# Fitting a nanobody to Csx16

How can a binder cover a hydrophobic patch while satisfying the polar groups in and around it? This site on Csx16, a CRISPR-associated protein from Betaproteobacteria, poses that problem: leucine, alanine and aromatic side chains lie beside a histidine and stretches of accessible backbone.

Target sequence: MTTYFVSRHTGAIEWIKQQPQWQIDEFTQHLDVTRIQAGDMVLGTLPLHLAAEVCSRGAKFYFGAVLD

Starting nanobody: QVQLVESGGGLVQAGGSLRLSCAVSGRTSSVFFSGWFRQAPGKEREFVAGINSGSGKTYVADSAKGRFTISRDNAKNSVYLQMDSLKPEDTALYYCAADAKEWDTRLDRYVPVDYWGQGTQVTVSS

This is the structural model for those sequences.
Amino acid sequence: MTTYFVSRHTGAIEWIKQQPQWQIDEFTQHLDVTRIQAGDMVLGTLPLHLAAEVCSRGAKFYFGAVLD
Amino acid sequence: QVQLVESGGGLVQAGGSLRLSCAVSGRTSSVFFSGWFRQAPGKEREFVAGINSGSGKTYVADSAKGRFTISRDNAKNSVYLQMDSLKPEDTALYYCAADAKEWDTRLDRYVPVDYWGQGTQVTVSS
């Protein structure tokens, strides 16, 4: 299981790196959905059609409103 | 640019059914994907179902497969979520959401922009 944090805002990525409550394996501005495997978790912001693709691959997507 | 208004939520007994509606207005031709997320108390907002405007391909989260069906009525600019065999764990605030392509003058290209409704409450009693 790999946990991704995805955001196009570099400030959001820097902020989440400093939050000890989150165990994030990869940080990216642009998620390559072809890398997603069943059981993975994706947090952050994606266009909705990509969130749907993440879920179709057996992962969970949580819309992270931590940085709106 | 785009407005989304959900309706159809309510209280239902386990095993029951509800149909959620999302009325889409504004620049509706720019919408290329629409769907539903839900948020239970104390949890993050999770993807439930979505539909591509062009291809008509549908996506349903594993927790809802076989129970929920998403559909679109282009003439009414509306998106529907038919929820059958409801369980107490389906209790949540359900949000309609849409991707639209919008011109970005800074990048000189079309980019996706997300729109969200205010949510409609679904409560499933045991």
């Amino acid at each position: 299981m790999t946990t991704y944090f995805v955001s196009r805002h570099t400030g959001a990525i820097e902020w989440i790196k400093q939050q000890p409550q989150w165990q994030i394996d990869e940080f990216t501005q642009h998620l390559d959905v072809t890398r997603i495997q069943a059981g993975d978790m994706v947090l952050g912001t994606l266009p909705l059609h990509l969130a749907a693709e993440v879920c179709s691959r057996g992962a969970k997507f949580y819309f992270g409103a931590v940085l709106d | 640019q785009v407005q989304l208004v959900e309706s159809g939520g309510g209280l239902v007994q386990a095993g029951g059914s509800l149909r959620l509606s999302c009325a889409v207005s504004g620049r509706t031709s720019s919408v290329f994907f629409s769907g539903w997320f839900r948020q239970a108390p104390g949890k993050e907002r999770e993807f439930v179902a979505g539909i591509n405007s062009g291809s008509g391909k549908t996506y349903v989260a594993d927790s809802a497969k076989g129970r929920f069906t998403i559909s679109r009525d282009n003439a009414k600019n509306s998106v529907y979520l038919q929820m059958d065999s409801l369980k107490p764990e389906d209790t949540a605030l359900y949000y309609c959401a849409a991707d639209a392509k919008e011109w970005d003058t800074r990048l000189d290209r079309y980019v996706p922009v997300d729109y969200w409704g205010q949510g409609t409450q679904v409560t499933v009693s045991s």

Structures and outcomes alike come from computer prediction, with nothing measured in a lab. Numbering is sequential along each chain and follows no antibody scheme.

At the start, the binder's CDR1 and CDR3 loops meet a target helix around Leu48 and His49, while CDR2 reaches farther along it. The binder's framework touches both this helix and the target strand from Phe61 to Phe63. Every mutation is in the binder, and each variant is built from and compared with the reference, the best design so far.

## 1. Phe33Leu

Problem: What does Phe33Leu, in CDR1, do to the starting design?

Solution: It is predicted to diminish binding and is dropped. Phe33 rests against target Leu48, His49 and Ala52, whereas the leucine variant cannot be placed reliably. Leucine may fit this surface less well than the flat ring.

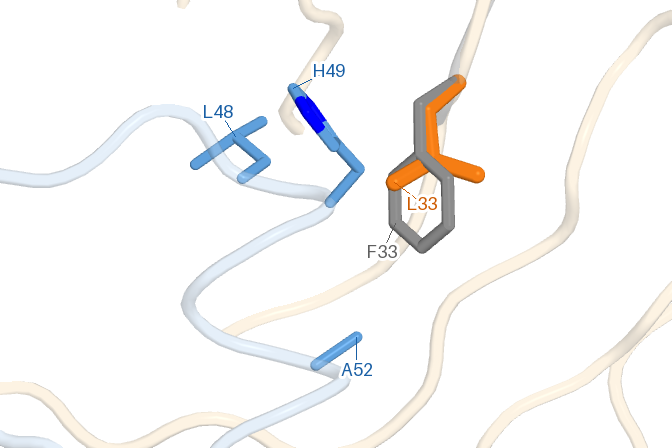
Phe33Leu overlaid on the reference pose, with the old side chain gray, the new one orange, and target Leu48, His49 and Ala52 blue. Each close-up shows one of several predicted models, with close polar atoms joined by dashes; some don't hold up in repeat predictions, and the text doesn't count them.

## 2. Phe32Ile/Asp99Glu

Problem: How does Phe32Ile/Asp99Glu, spanning CDR1 and CDR3, fare?

Solution: The pair is predicted to boost binding and becomes the reference. Ile32 gives up Phe32's contact with target His49. Glu99 keeps aspartate's packing on target Pro47 and Leu48 and its hydrogen bonds to the Leu48 and His49 backbone and the His49 side chain. It also packs against His49, while binder Asp114 now touches Leu48. Glutamate's extra reach may help, but neither mutation is tested alone.

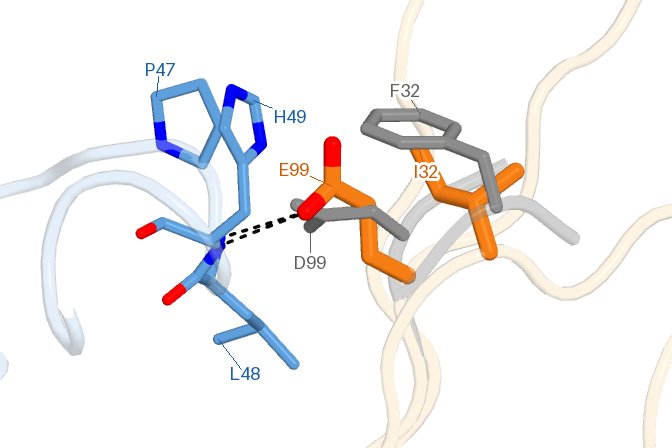
Phe32Ile/Asp99Glu with target Pro47, Leu48 and His49.

## 3. Phe33Val

Problem: What follows when Phe33Val puts a small, branched side chain in CDR1?

Solution: This is predicted to diminish binding greatly, so Phe33 stays. No dependable pose emerges. In this reference, the ring's coverage of target Leu48, His49 and Ala52 seems hard to spare.

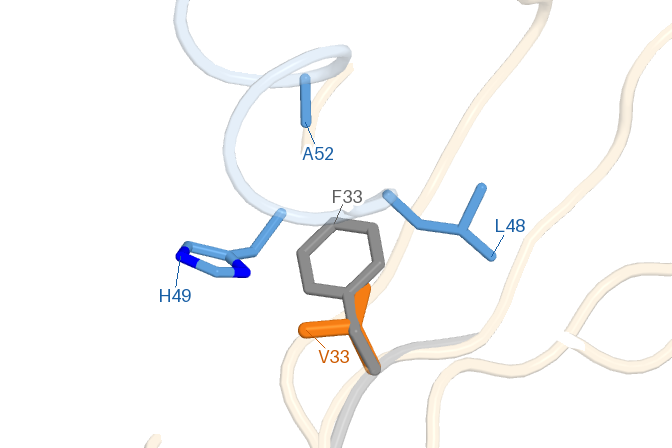
Phe33Val overlaid on the reference pose beside target Leu48, His49 and Ala52.

## 4. Phe33Pro

Problem: How does Phe33Pro behave at the same position?

Solution: Proline is also predicted to diminish binding sharply and is discarded. The binder's placement becomes uncertain. Besides removing the aromatic ring from the target helix, proline restricts the backbone and may reshape CDR1.

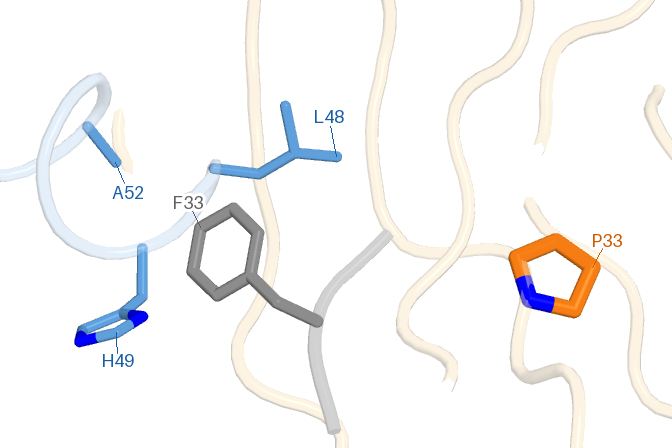
Phe33Pro overlaid on the reference pose beside target Leu48, His49 and Ala52.

## 5. Glu99Gln

Problem: Glu99Gln keeps the size of this CDR3 residue but removes its charge. What results?

Solution: The mutation is predicted to diminish binding greatly, and Glu99 is retained. The variant has no trustworthy pose. A carboxylate can accept hydrogen bonds through both oxygens, which plausibly suits the backbone NH groups of target Leu48 and His49 at the start of the helix. Glutamine replaces one of those acceptors with a donor.

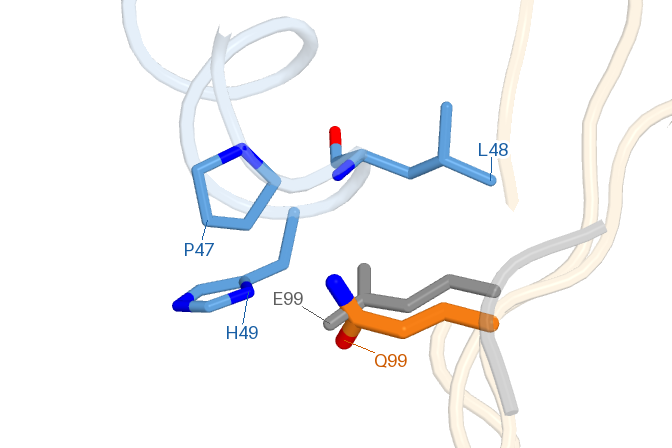
Glu99Gln with target Pro47, Leu48 and His49.

## 6. Asp114Asn

Problem: What does another acid-to-amide swap in CDR3, Asp114Asn, do?

Solution: It is predicted to boost binding and is carried forward. Asp114 only packs against target Leu48; Asn114 also hydrogen-bonds to the backbone of target Leu46 and Leu48. Binder Ala97 and Trp116 gain contact with Leu48 too. The likely advantage is that an amide can donate to backbone carbonyls, which a carboxylate cannot.

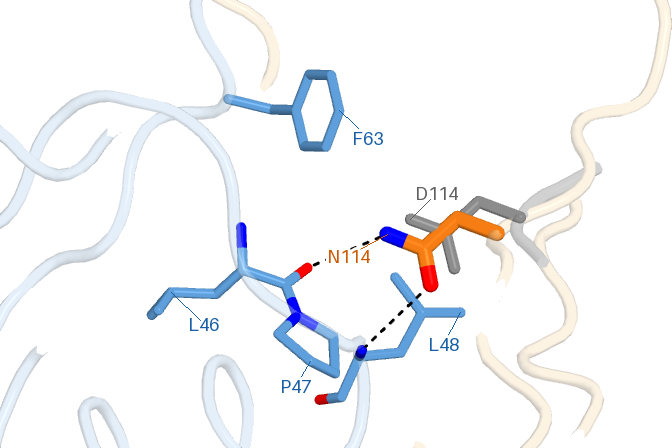
Asp114Asn with target Leu46, Pro47, Leu48 and Phe63.

## 7. Ser53Ile

Problem: What is the effect of adding hydrophobic bulk to CDR2 with Ser53Ile?

Solution: Predicted binding is about the same, and the reference stands. Neither side chain touches the target consistently. A new contact between binder Glu44 and target Ala65 brings no evident benefit.

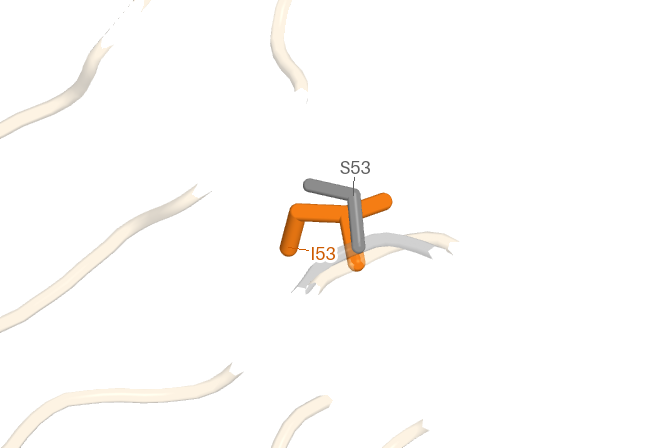
Ser53Ile, with no target residue near enough to draw.

## 8. Glu99Gln/Asn114Gln

Problem: How does CDR3 respond to two glutamines, Glu99Gln/Asn114Gln?

Solution: Together they are predicted to diminish binding, and neither is kept. Both touch target Leu48, and Gln99 hydrogen-bonds to target His49, but both positions lose their bonds to the target backbone. Binder Pro112 and Trp116 also part from target Pro47 and Leu48, respectively, although binder Phe47 gains target Phe61. The missing backbone bonds are a plausible cause, with each mutation's share unknown.

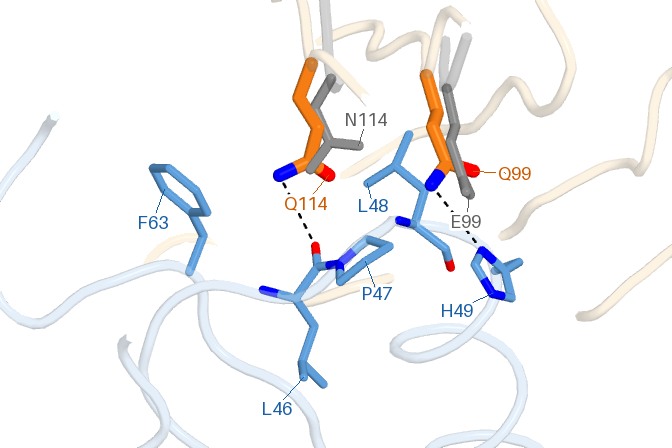
Glu99Gln/Asn114Gln with target Leu46, Pro47, Leu48, His49 and Phe63.

## 9. Ala97Trp/Glu99His

Problem: What happens when Ala97Trp/Glu99His brings two aromatic side chains into CDR3?

Solution: The combination is predicted to diminish binding severely and is set aside. No reliable arrangement is found. Tryptophan may crowd target Leu48 where alanine fits, and histidine may fail to reproduce glutamate's hydrogen bonds.

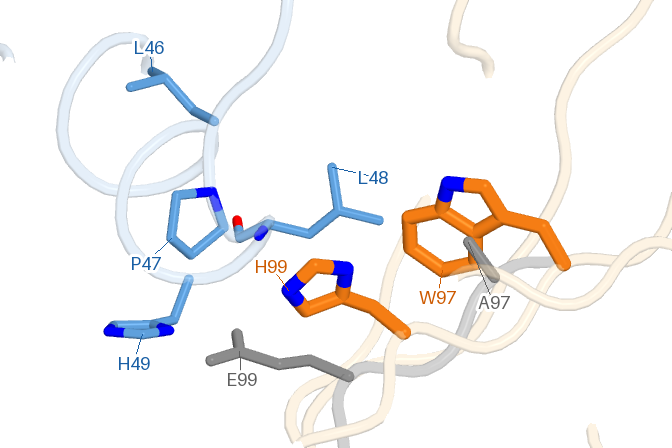
Ala97Trp/Glu99His with target Leu46, Pro47, Leu48 and His49.

## 10. Ala97Glu/Glu99Tyr

Problem: What about Ala97Glu/Glu99Tyr at the same two positions?

Solution: Predicted binding is roughly unchanged, so the reference remains. The binder, however, adopts a different pose. Glu97 forms a salt bridge with target Lys17, while Tyr99 lies against target Lys17, Ile24 and Phe27 and hydrogen-bonds to the Ile24 backbone. The tie therefore does not show that the original site accepts these residues.

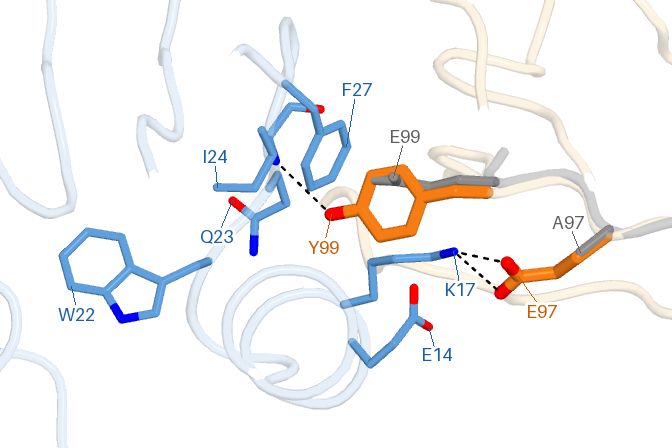
Ala97Glu/Glu99Tyr, with the old binder overlaid on the new pose, near target Glu14, Lys17, Trp22, Gln23, Ile24 and Phe27.

## 11. Ile32Gly

Problem: What comes of removing a CDR1 side chain through Ile32Gly?

Solution: Binding is predicted to stay about level, and Ile32 remains. Neither residue holds a lasting contact with the target, which suggests that this side chain contributes little.

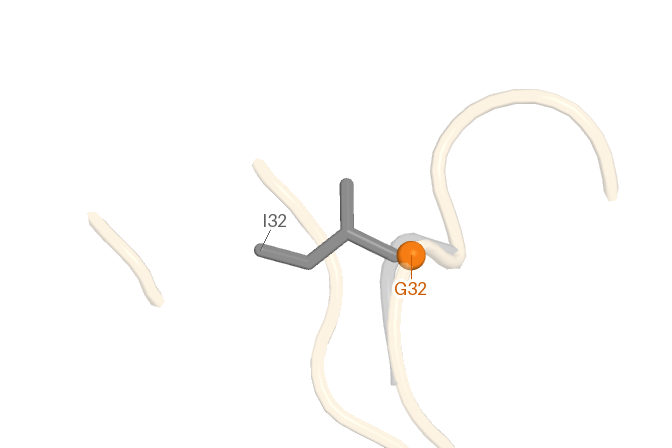
Ile32Gly, with no target residue near enough to draw.

## 12. Phe33Val

Problem: How does Phe33Val fare in the present reference?

Solution: This time it is predicted to boost binding, and it joins the reference. Val33 touches target Leu48 and His49 but no longer reaches Ala52. Binder Phe47 gains packing on target Phe61, while binder Ala97 and Trp116 lose target Leu48.

Only Asp114Asn separates this design from variant 3, so the effect of valine depends on position 114. Perhaps Asn114's backbone bonds secure the binder enough for it to settle differently around a smaller residue.

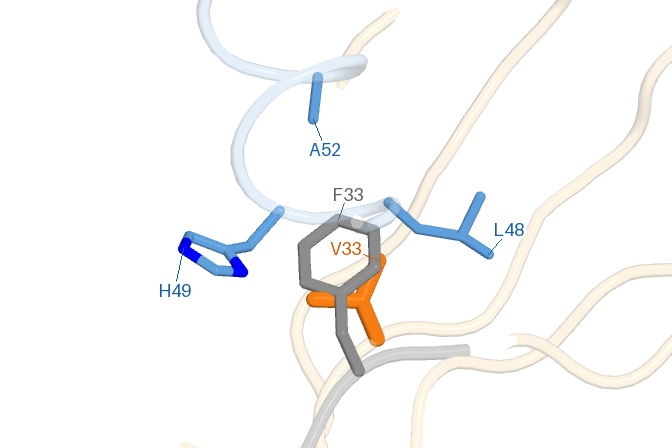
Phe33Val with target Leu48, His49 and Ala52.

## 13. Glu99Leu

Problem: What does Glu99Leu, a hydrophobic replacement in CDR3, do?

Solution: Leucine is predicted to diminish binding greatly and is not adopted. The complex has no well-defined pose. Leucine could offer packing, but its side chain cannot hydrogen-bond to target Leu48 or His49, which probably accounts for the loss.

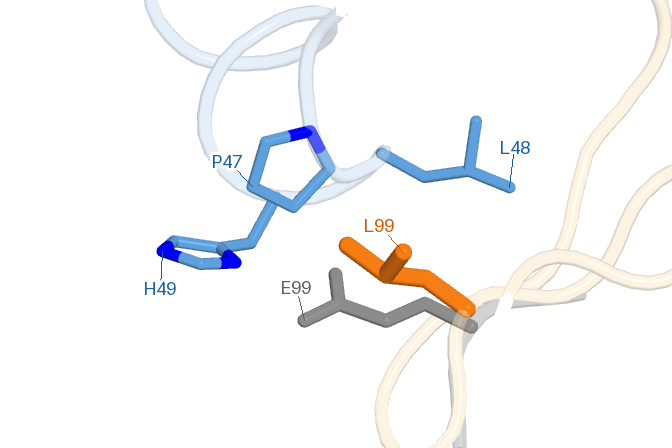
Glu99Leu overlaid on the reference pose beside target Pro47, Leu48 and His49.

## 14. Glu99Ser/Asn114Tyr

Problem: Glu99Ser/Asn114Tyr places two hydroxyl groups in CDR3. What is the outcome?

Solution: The pair is predicted to diminish binding steeply, leaving the reference in place. With no credible pose, the cause is uncertain. Serine may be too short to reach the target backbone, and tyrosine too large for asparagine's place beside target Leu46 and Leu48.

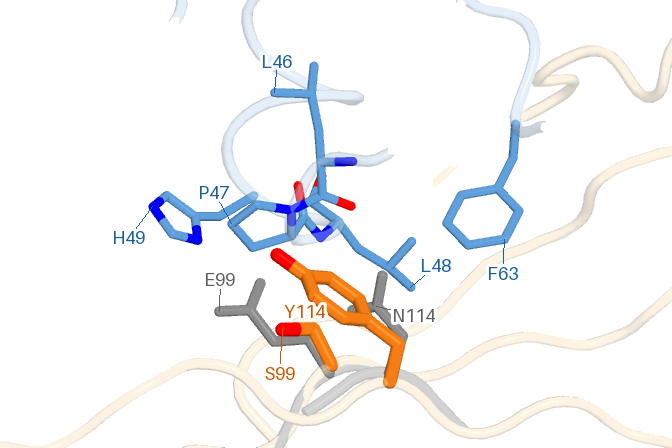
Glu99Ser/Asn114Tyr overlaid on the reference pose beside target Leu46, Pro47, Leu48, His49 and Phe63.

## 15. Pro112Ile

Problem: How does Pro112Ile, an exchange of nonpolar residues in CDR3, turn out?

Solution: It is predicted to diminish binding greatly, so proline stays. Binder Pro112 sits against target Pro47, and the variant cannot be positioned with confidence. Proline may provide both a close fit and a loop shape that orients nearby Asn114.

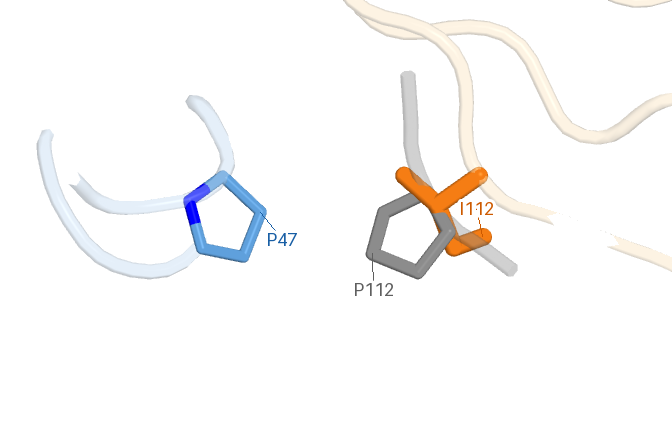
Pro112Ile overlaid on the reference pose beside target Pro47.

## 16. Val33Tyr/Tyr59Phe

Problem: What results from Val33Tyr/Tyr59Phe, which adds a ring to CDR1 and removes a hydroxyl from CDR2?

Solution: These mutations are predicted to diminish binding sharply and are dropped. Tyr33 adds target Ala52 to valine's contacts, and Phe59 adds target Cys55 to Ala52 and Ser56. Binder Arg45 and Ala97 gain packing as well. However, binder Phe47 loses its packing and backbone hydrogen bond with target Phe61, and Asn114 loses its bond to the target Leu48 backbone. These losses may outweigh the added packing, though neither mutation can be blamed alone.

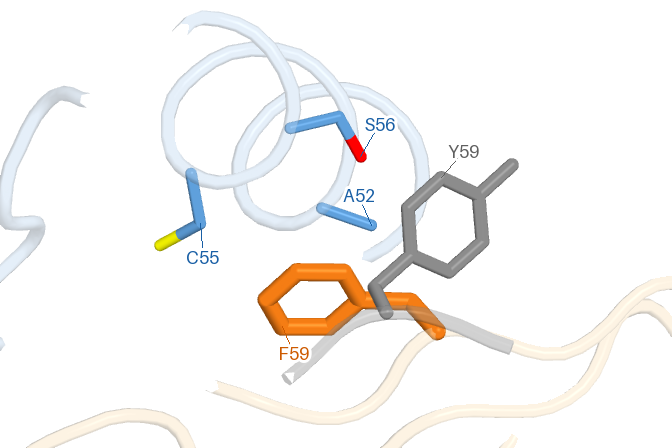
Tyr59Phe with target Ala52, Cys55 and Ser56.

## What the predictions favor

The best design is variant 12, carrying Phe32Ile/Phe33Val/Asp99Glu/Asp114Asn. It is predicted to bind far better than the start, with moderate confidence in the modelled interface.

Final sequence: QVQLVESGGGLVQAGGSLRLSCAVSGRTSSVIVSGWFRQAPGKEREFVAGINSGSGKTYVADSAKGRFTISRDNAKNSVYLQMDSLKPEDTALYYCAAEAKEWDTRLDRYVPVNYWGQGTQVTVSS

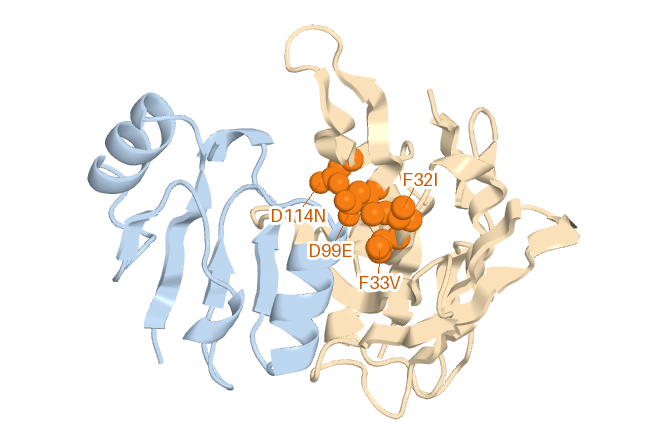
The whole final complex, with the target pale blue, the binder pale orange and side chains that differ from the start as orange spheres.

The predictions favor a binder that satisfies the backbone around target Leu48 while surrounding its side chain with nonpolar contacts. In CDR3, that means glutamate at 99 to accept hydrogen bonds, asparagine at 114 as a likely donor, and proline at 112 against target Pro47. At binder position 33, valine is preferred alongside Asn114, but phenylalanine alongside Asp114. Binder positions 32 and 53 tolerate the replacements tried.

The rest of the modelled interface is largely aromatic: binder Phe37 and Phe47 bridge the target helix and strand, Tyr59 lies on the helix, and Trp116 meets target Phe63. Binder Arg45 and Phe47 pair backbones with the strand, and Glu44 and Glu46 touch target Tyr62. None of these binder residues is mutated alone, so their individual importance is untested.

At this site, the predictions argue against replacing the carboxylate at 99, exchanging Pro112 for isoleucine, or gaining packing at the expense of hydrogen bonds to the target backbone.